# Reading a nanobody's interface with methylmalonyl-CoA epimerase

The target is methylmalonyl-CoA epimerase: MPPRIDHVGIATKNLEDSSLLWNLIGLKQGEDEIITEHDVRVRMFQGIDNDSNVTFSKIELIEPLSENSPIAKFISNRGAGIQQIAINVQNIQLVIEKLLKNNFRMINSTPNIGSSGNLVAFVHPESTGGVLVELVQNRLQ

The starting nanobody is: QLQLVESGGGLVQAGGSMRLSCAASRNIISYNMGWHRQAPGKQRELVAKISGGSTNYADSVKGRFTISRDNTKNTVYLQMNSLKVEDTAVYYCAAFYPKFEKDYWGQGTQVTVSS

Predicted structure:
Amino acid sequence: MPPRIDHVGIATKNLEDSSLLWNLIGLKQGEDEIITEHDVRVRMFQGIDNDSNVTFSKIELIEPLSENSPIAKFISNRGAGIQQIAINVQNIQLVIEKLLKNNFRMINSTPNIGSSGNLVAFVHPESTGGVLVELVQNRLQ
Amino acid sequence: QLQLVESGGGLVQAGGSMRLSCAASRNIISYNMGWHRQAPGKQRELVAKISGGSTNYADSVKGRFTISRDNTKNTVYLQMNSLKVEDTAVYYCAAFYPKFEKDYWGQGTQVTVSS
């Protein structure tokens, strides 16, 4: 399967204010998730399929719940906006090996298990033009 | 917040062995875990890191130190063998959460290697 955008993470000061655009464009708002460990609230937006369960790329809005949140630090340093782009890939280890061979700076050179059980790895923003890039491989189904 | 508590430091003779432990307050499976050290008058340096199933070591400790993790106990270990006086430092456990680029640090444990 070819690589695709899995989601775009957007740091925002206020989920309600930021959600209006995505609702008006016609994306379906998911339920909020609070991640207490990092003091963030996450809201996902995704395309609507009339007849099937087609998987669409997602917009991930991330609101800090306190000044101690790393997202609050991001906003303070960089302003609200795109915090990361996640790319879904078929074989994460092969992609990592190719990037390393071409001198890309990886934050991790072996995949970690993400919160959803997917394999994840991150490319350092120094190698991407300033955006944190997440590689995601779906767990076997 | 993730909290890290180091233990196992102390005084050891050169050539001896010591194992450091780092207890985490939460599940660490999604974190990059590592050990750093800071000798007096020097900058803090990476000693060992473990991410997924992969380990990396500073050249100065390769072959002597081994990092491992037990995710069921939320614990990371540093086995230090063939200790040298130059290994004397405060050793810090560190956890890095890549998605949010957030470091978490322990308070450190002193390791003193005597000749």
């Amino acid at each position: 399967m070819p690589p695709r955008i899995d989601h775009v993470g957007i740091a925002t000061k206020n989920l309600e204010d930021s959600s209006l655009l995505w609702n008006l464009i016609g994306l379906k708002q998911g339920e909020d998730e609070i991640i207490t460990e990092h003091d963030v609230r996450v809201r996902m937006f995704q395309g609507i399929d009339n007849d099937s369960n087609v998987t669409f790329s997602k917009i991930e809005l991330i609101e800090p719940l306190s000044e101690n949140s790393p997202i609050a630090k991001f906003i303070s340093n960089r302003g609200a906006g795109i915090q990361q782009i996640a790319i879904n890939v078929q074989n994460i280890q092969l992609v990592i090996e190719k990037l390393l061979k071409n001198n890309f700076r990886m934050i991790n050179s072996t995949p970690n298990i993400g919160s959803s059980g997917n394999l994840v790895a991150f490319v350092h923003p120094e190698s991407t033009g300033g955006v944190l890039v997440e590689l995601v491989q779906n767990r076997l189904q | 917040q993730l909290q890290l508590v180091e233990s196992g430091g102390g005084l050891v003779q050169a050539g001896g062995s010591m194992r450091l432990s780092c207890a985490a307050s939460r599940n660490i499976i999604s974190y990059n875990m590592g050990w750093h050290r800071q000798a007096p008058g020097k900058q803090r340096e990476l000693v060992a890191k473990i991410s997924g199933g992969s380990t990396n070591y500073a050249d100065s400790v390769k072959g002597r130190f081994t990092i491992s993790r037990d995710n069921t106990k939320n614990t990371v270990y540093l086995q230090m063998n063939s200790l040298k006086v130059e290994d004397t430092a405060v050793y810090y456990c560190a956890a890095f959460y890549p998605k949010f680029e957030k470091d978490y640090w322990g308070q450190g444990t002193q390791v003193t290697v005597s000749s």

Residues are numbered sequentially along each chain, not by an antibody scheme. The binder's CDR3 lies across nonpolar target residues, including P70, I71, I107, F122 and L132, and reaches the target's acidic E60. CDR1 and CDR2 meet the target's T110 to I113 stretch, while CDR1 and CDR3 share the target loop bearing E37 and H38.

Every structure and binding outcome here comes from computation, not experiment. Each trial modifies the running best and is compared with it.

## Across the three CDRs

What does P98G+E101V do in CDR3? The variant is far less likely to bind, by the model, and has no reliable pose. Before the change, P98 rests on target I107 and F122, and E101 on target L132. Glycine may loosen a loop that proline holds in shape, but the two replacements cannot be judged separately.

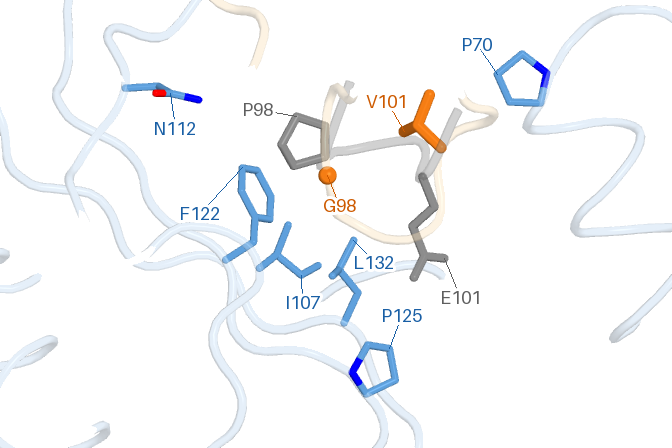
P98G+E101V is laid onto the earlier pose near target I107, F122 and L132, with old side chains gray, new ones orange and target residues blue. Throughout, dashed lines are the polar contacts of just the one model drawn; the description keeps to bonds found in a majority of the models.

How does S51T, an added methyl group in CDR2, fare? Predicted binding is essentially unchanged, so serine stays. A hydrogen bond to target N112 gives way to packing against target N108, apparently an even trade.

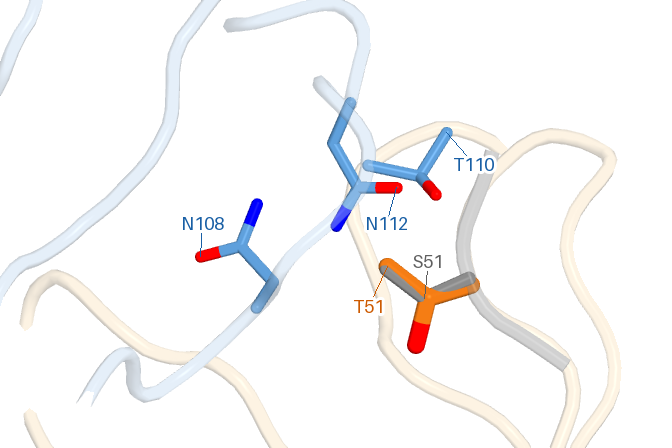
S51T is shown with target N108, T110 and N112.

What about G52H, next door? Predicted affinity decreases sharply. The glycine backbone hydrogen-bonds to target N112, whereas the histidine variant cannot be placed with confidence. The ring may fit poorly here, though there are no new contacts to confirm that.

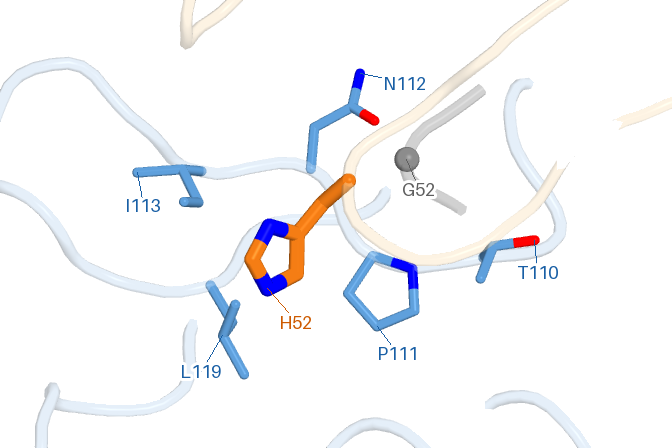
G52H appears beside target T110 to I113.

What follows from R26H in CDR1? This design is predicted to bind more tightly and becomes the running best. Both side chains lie against target E37, and the differences appear elsewhere. Binder L2 gains a backbone-to-backbone hydrogen bond with that glutamate, Q1 packs against target D39, and S30 bonds to the backbone of target S115, although K99 leaves target Q84. The more compact histidine may let the binder's N-terminus settle closer.

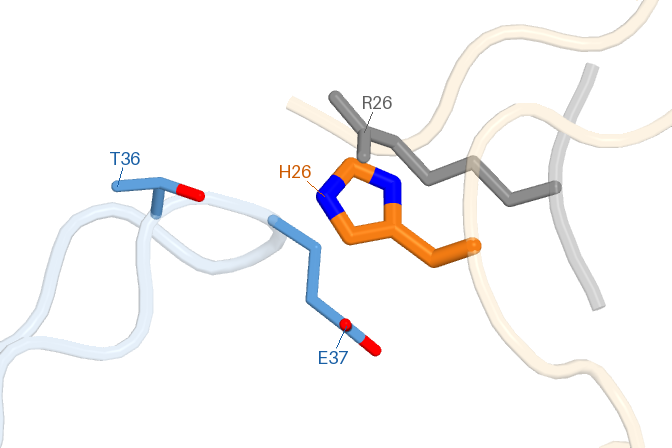
R26H is shown with target T36 and E37.

## Around target H38 and N112

How does CDR3 respond to Y97H? Predicted binding is greatly reduced, and no dependable pose emerges. Tyrosine lies against target H38, a fit that a smaller, more polar ring may not reproduce.

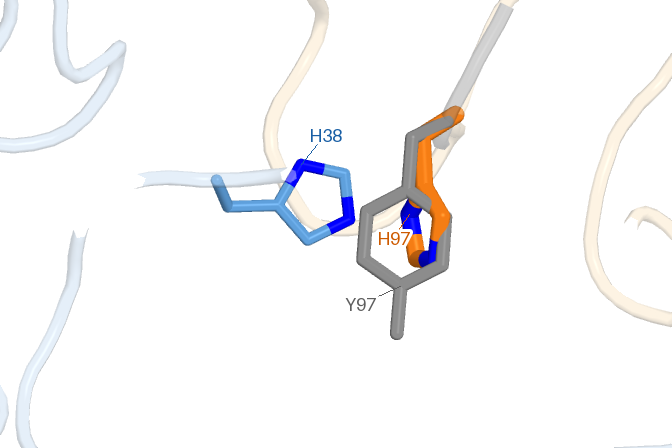
Y97H appears beside target H38.

What happens with N32Q+F96L, spanning CDR1 and CDR3? The variant is predicted to bind more weakly. N32 hydrogen-bonds to target N112, which the longer glutamine only grazes, while phenylalanine and leucine alike just brush target I107. Other contacts shift both ways, and the recent gains at binder Q1 and S30 disappear. The lost amide bond is a plausible cause, but neither replacement is tested alone.

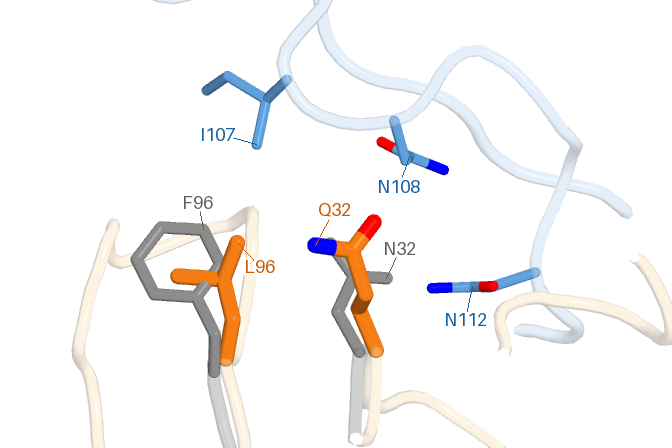
N32Q+F96L is shown with target I107, N108 and N112.

And Y97W, which enlarges the ring in CDR3? By the model, binding becomes far less likely, and the variant has no trustworthy placement. Since both a smaller and a larger ring fare badly, packing against target H38 seems to depend on tyrosine's particular shape.

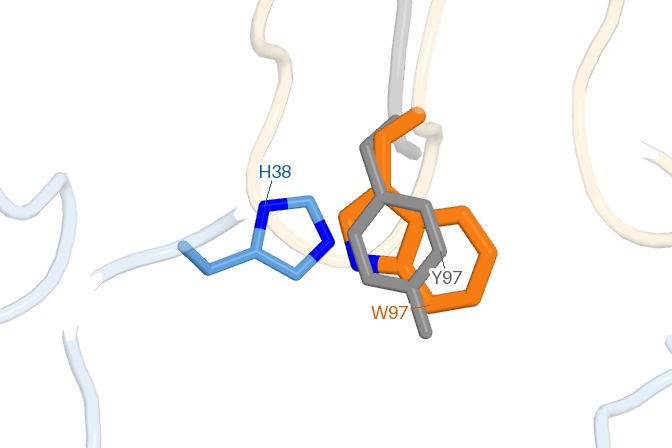
Y97W appears beside target H38.

What does G52R bring to CDR2? Predicted affinity holds about level, and glycine stays. Arginine keeps the backbone bond to target N112, adds bonds to target T110 and P111, and packs along target P111 to I113. Meanwhile, S30 loses its bond to target S115 and F100 its contact with target I62, perhaps offsetting the gains. Bulk alone therefore cannot explain the G52H result.

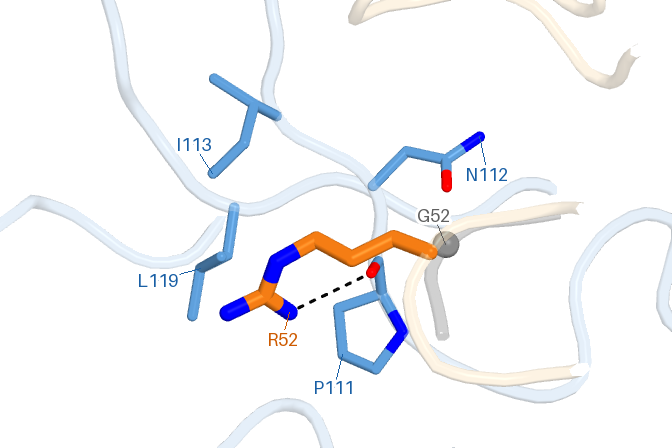
G52R is shown with target P111, N112, I113 and L119.

## CDR3 and the nonpolar surface

What is the effect of K102H in CDR3? Predicted affinity increases, and the replacement joins R26H in the running best. Histidine keeps lysine's contact with target P70 and also reaches target K73. Removing a positive charge near that target lysine may ease repulsion.

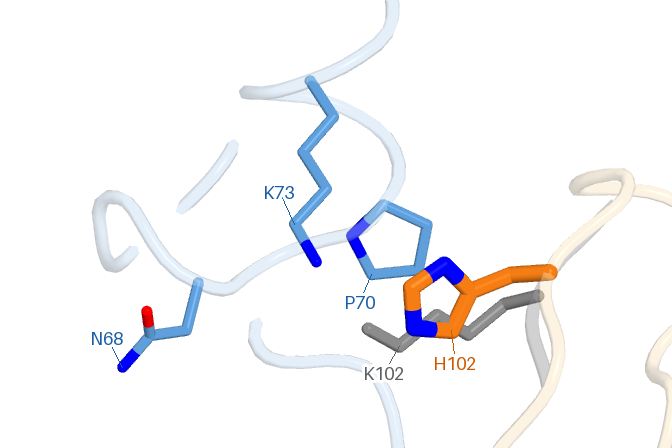
K102H appears with target N68, P70 and K73.

How does F100T, in the same loop, turn out? The design is predicted to bind much more weakly. Phenylalanine spans target H38, I62, P70 and I71, while threonine reaches only the proline. A small polar side chain probably leaves this largely hydrophobic patch unfilled.

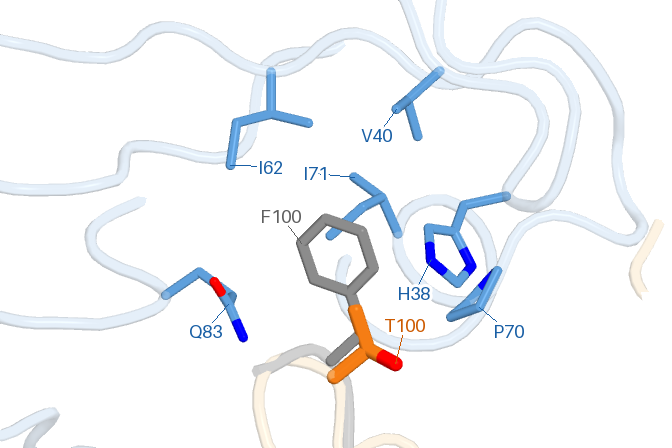
F100T is shown among target H38, V40, I62, P70 and I71.

What comes of Y31L+E101M, in CDR1 and CDR3? Predicted binding is improved, and both replacements are carried forward. Leucine gives up tyrosine's hydrogen bonds to target E37 and H38. Methionine keeps glutamate's contacts with target P125 and L132 and adds target I107 and H124. Elsewhere, L2 gains packing against target E37 and F100 against target V40, while Q1 loses its bond to target D39. A flexible nonpolar chain plausibly suits the surface around target L132 better than a charge does, but the credit belongs to the pair.

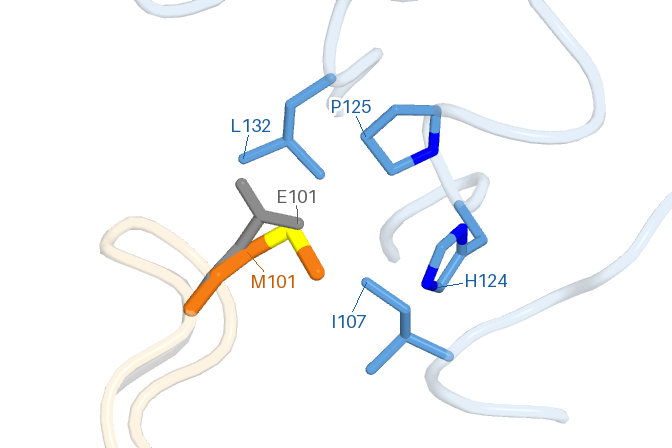
E101M appears with target I107, H124, P125 and L132.

Where does S51N+M101S, in CDR2 and CDR3, lead? Predicted affinity decreases. At binder position 51, serine now only skims the target, as does asparagine. At 101, serine retains just a faint contact with target L132, and binder N32 also loses a bond to target N108. The loss of methionine's packing is a likely contributor, though it is not isolated.

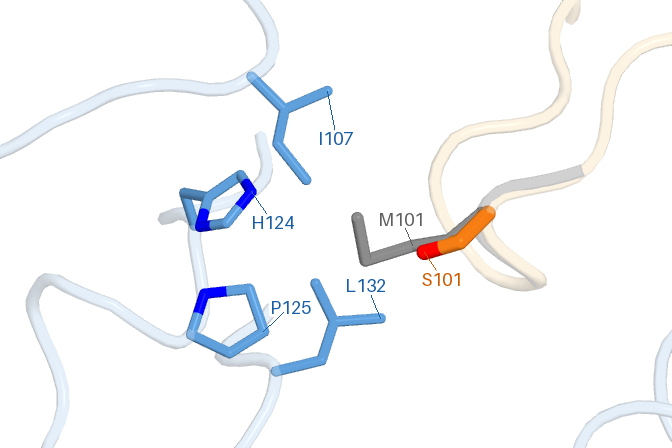
M101S is shown with target I107, H124, P125 and L132.

## Polar contacts and their neighbors

What does the branched side chain of G52V do in CDR2? Predicted binding stays about the same, so glycine is retained. Valine packs against target T110 and N112, but binder positions 52 and 32 both lose their hydrogen bonds to that asparagine. The effects may cancel.

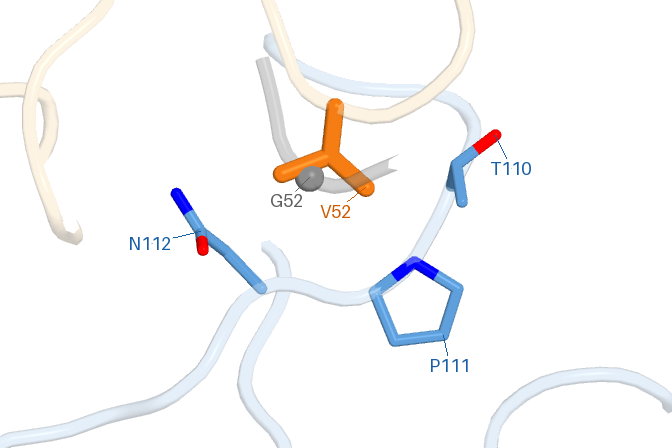
G52V appears beside target T110, P111 and N112.

How does K99H play out in CDR3? The model makes this variant less likely to bind. Histidine preserves the backbone bond to target Q83 and the packing against target F122, but loses the salt bridge to target E60 and the contact with target Q84. It probably lacks both the reach and the steady positive charge of lysine.

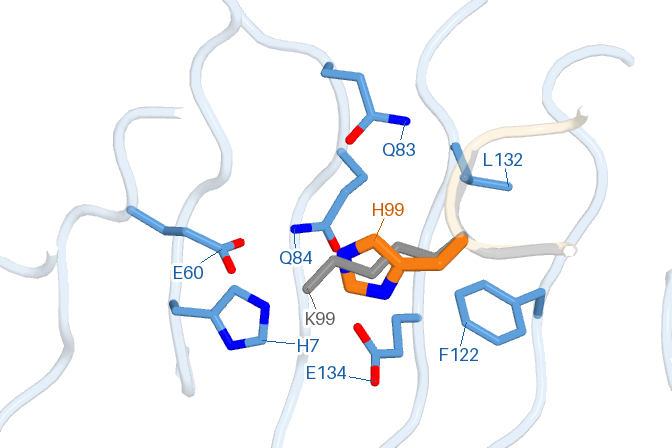
K99H is shown with target E60, Q83, Q84 and F122.

What happens when CDR1 takes H26K? Predicted binding is reduced. Both residues hydrogen-bond to target T36 and lie against target E37, so the contacts do not explain the difference. Still, histidine has outperformed both arginine and lysine here, which suggests that a nearby glutamate does not always call for a positive partner.

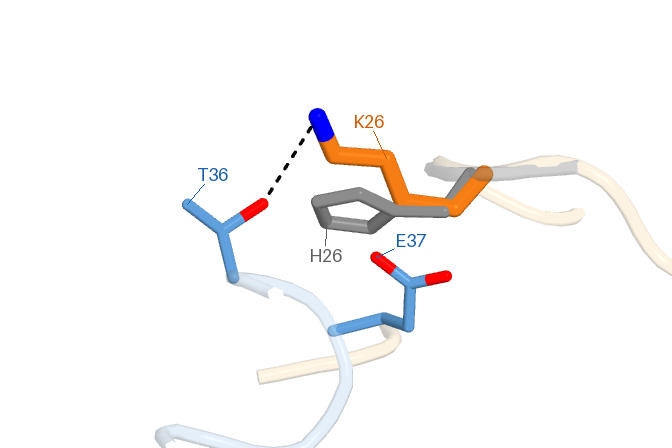
H26K appears beside target T36 and E37.

And P98N, in CDR3? It is predicted to bind more weakly. Asparagine keeps the contacts with target I107 and F122 and adds hydrogen bonds to target N108 and N112. However, binder N32 and G52 lose their respective bonds to those same residues. The new bonds may merely displace existing ones while the loop gives up proline's rigidity, a cost that P98G would share.

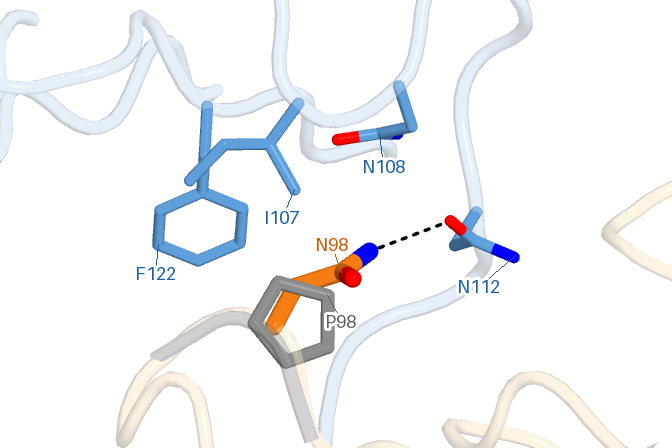
P98N is shown with target I107, N108, N112 and F122.

## The whole interface

The best design overall carries R26H+Y31L+E101M+K102H. It is predicted to bind far more tightly than the starting nanobody, with a confidently modelled interface.

Its sequence is: QLQLVESGGGLVQAGGSMRLSCAASHNIISLNMGWHRQAPGKQRELVAKISGGSTNYADSVKGRFTISRDNTKNTVYLQMNSLKVEDTAVYYCAAFYPKFMHDYWGQGTQVTVSS

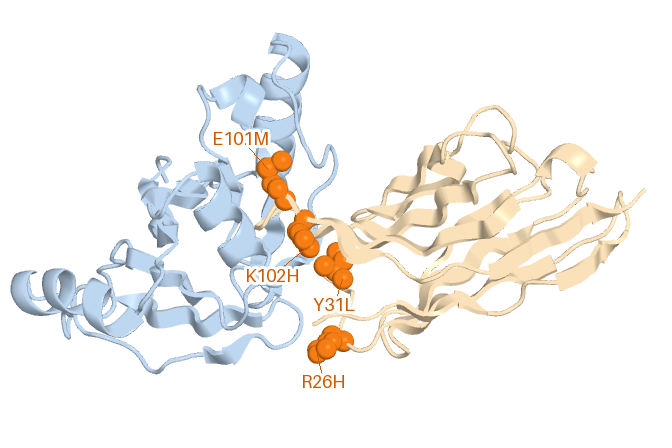
The final complex shows the target in pale blue, the binder in pale orange and the side chains that differ from the start as orange spheres.

The predictions favor a binder anchored by CDR3: tyrosine at 97 against target H38, proline at 98 over target I107 and F122, lysine at 99 paired with target E60, and phenylalanine at 100 covering the patch around target I62 and I71. They also favor histidine at binder positions 26 and 102. Methionine at 101, leucine at 31 and the retained asparagine at 32 have support only from paired replacements.

In CDR2, the model tolerates threonine at 51 and arginine or valine at 52, without a clear gain. It disfavors histidine at 52, resizing the ring at 97, replacing the proline at 98, removing the charge at 99, and putting small polar side chains over the target's nonpolar patches.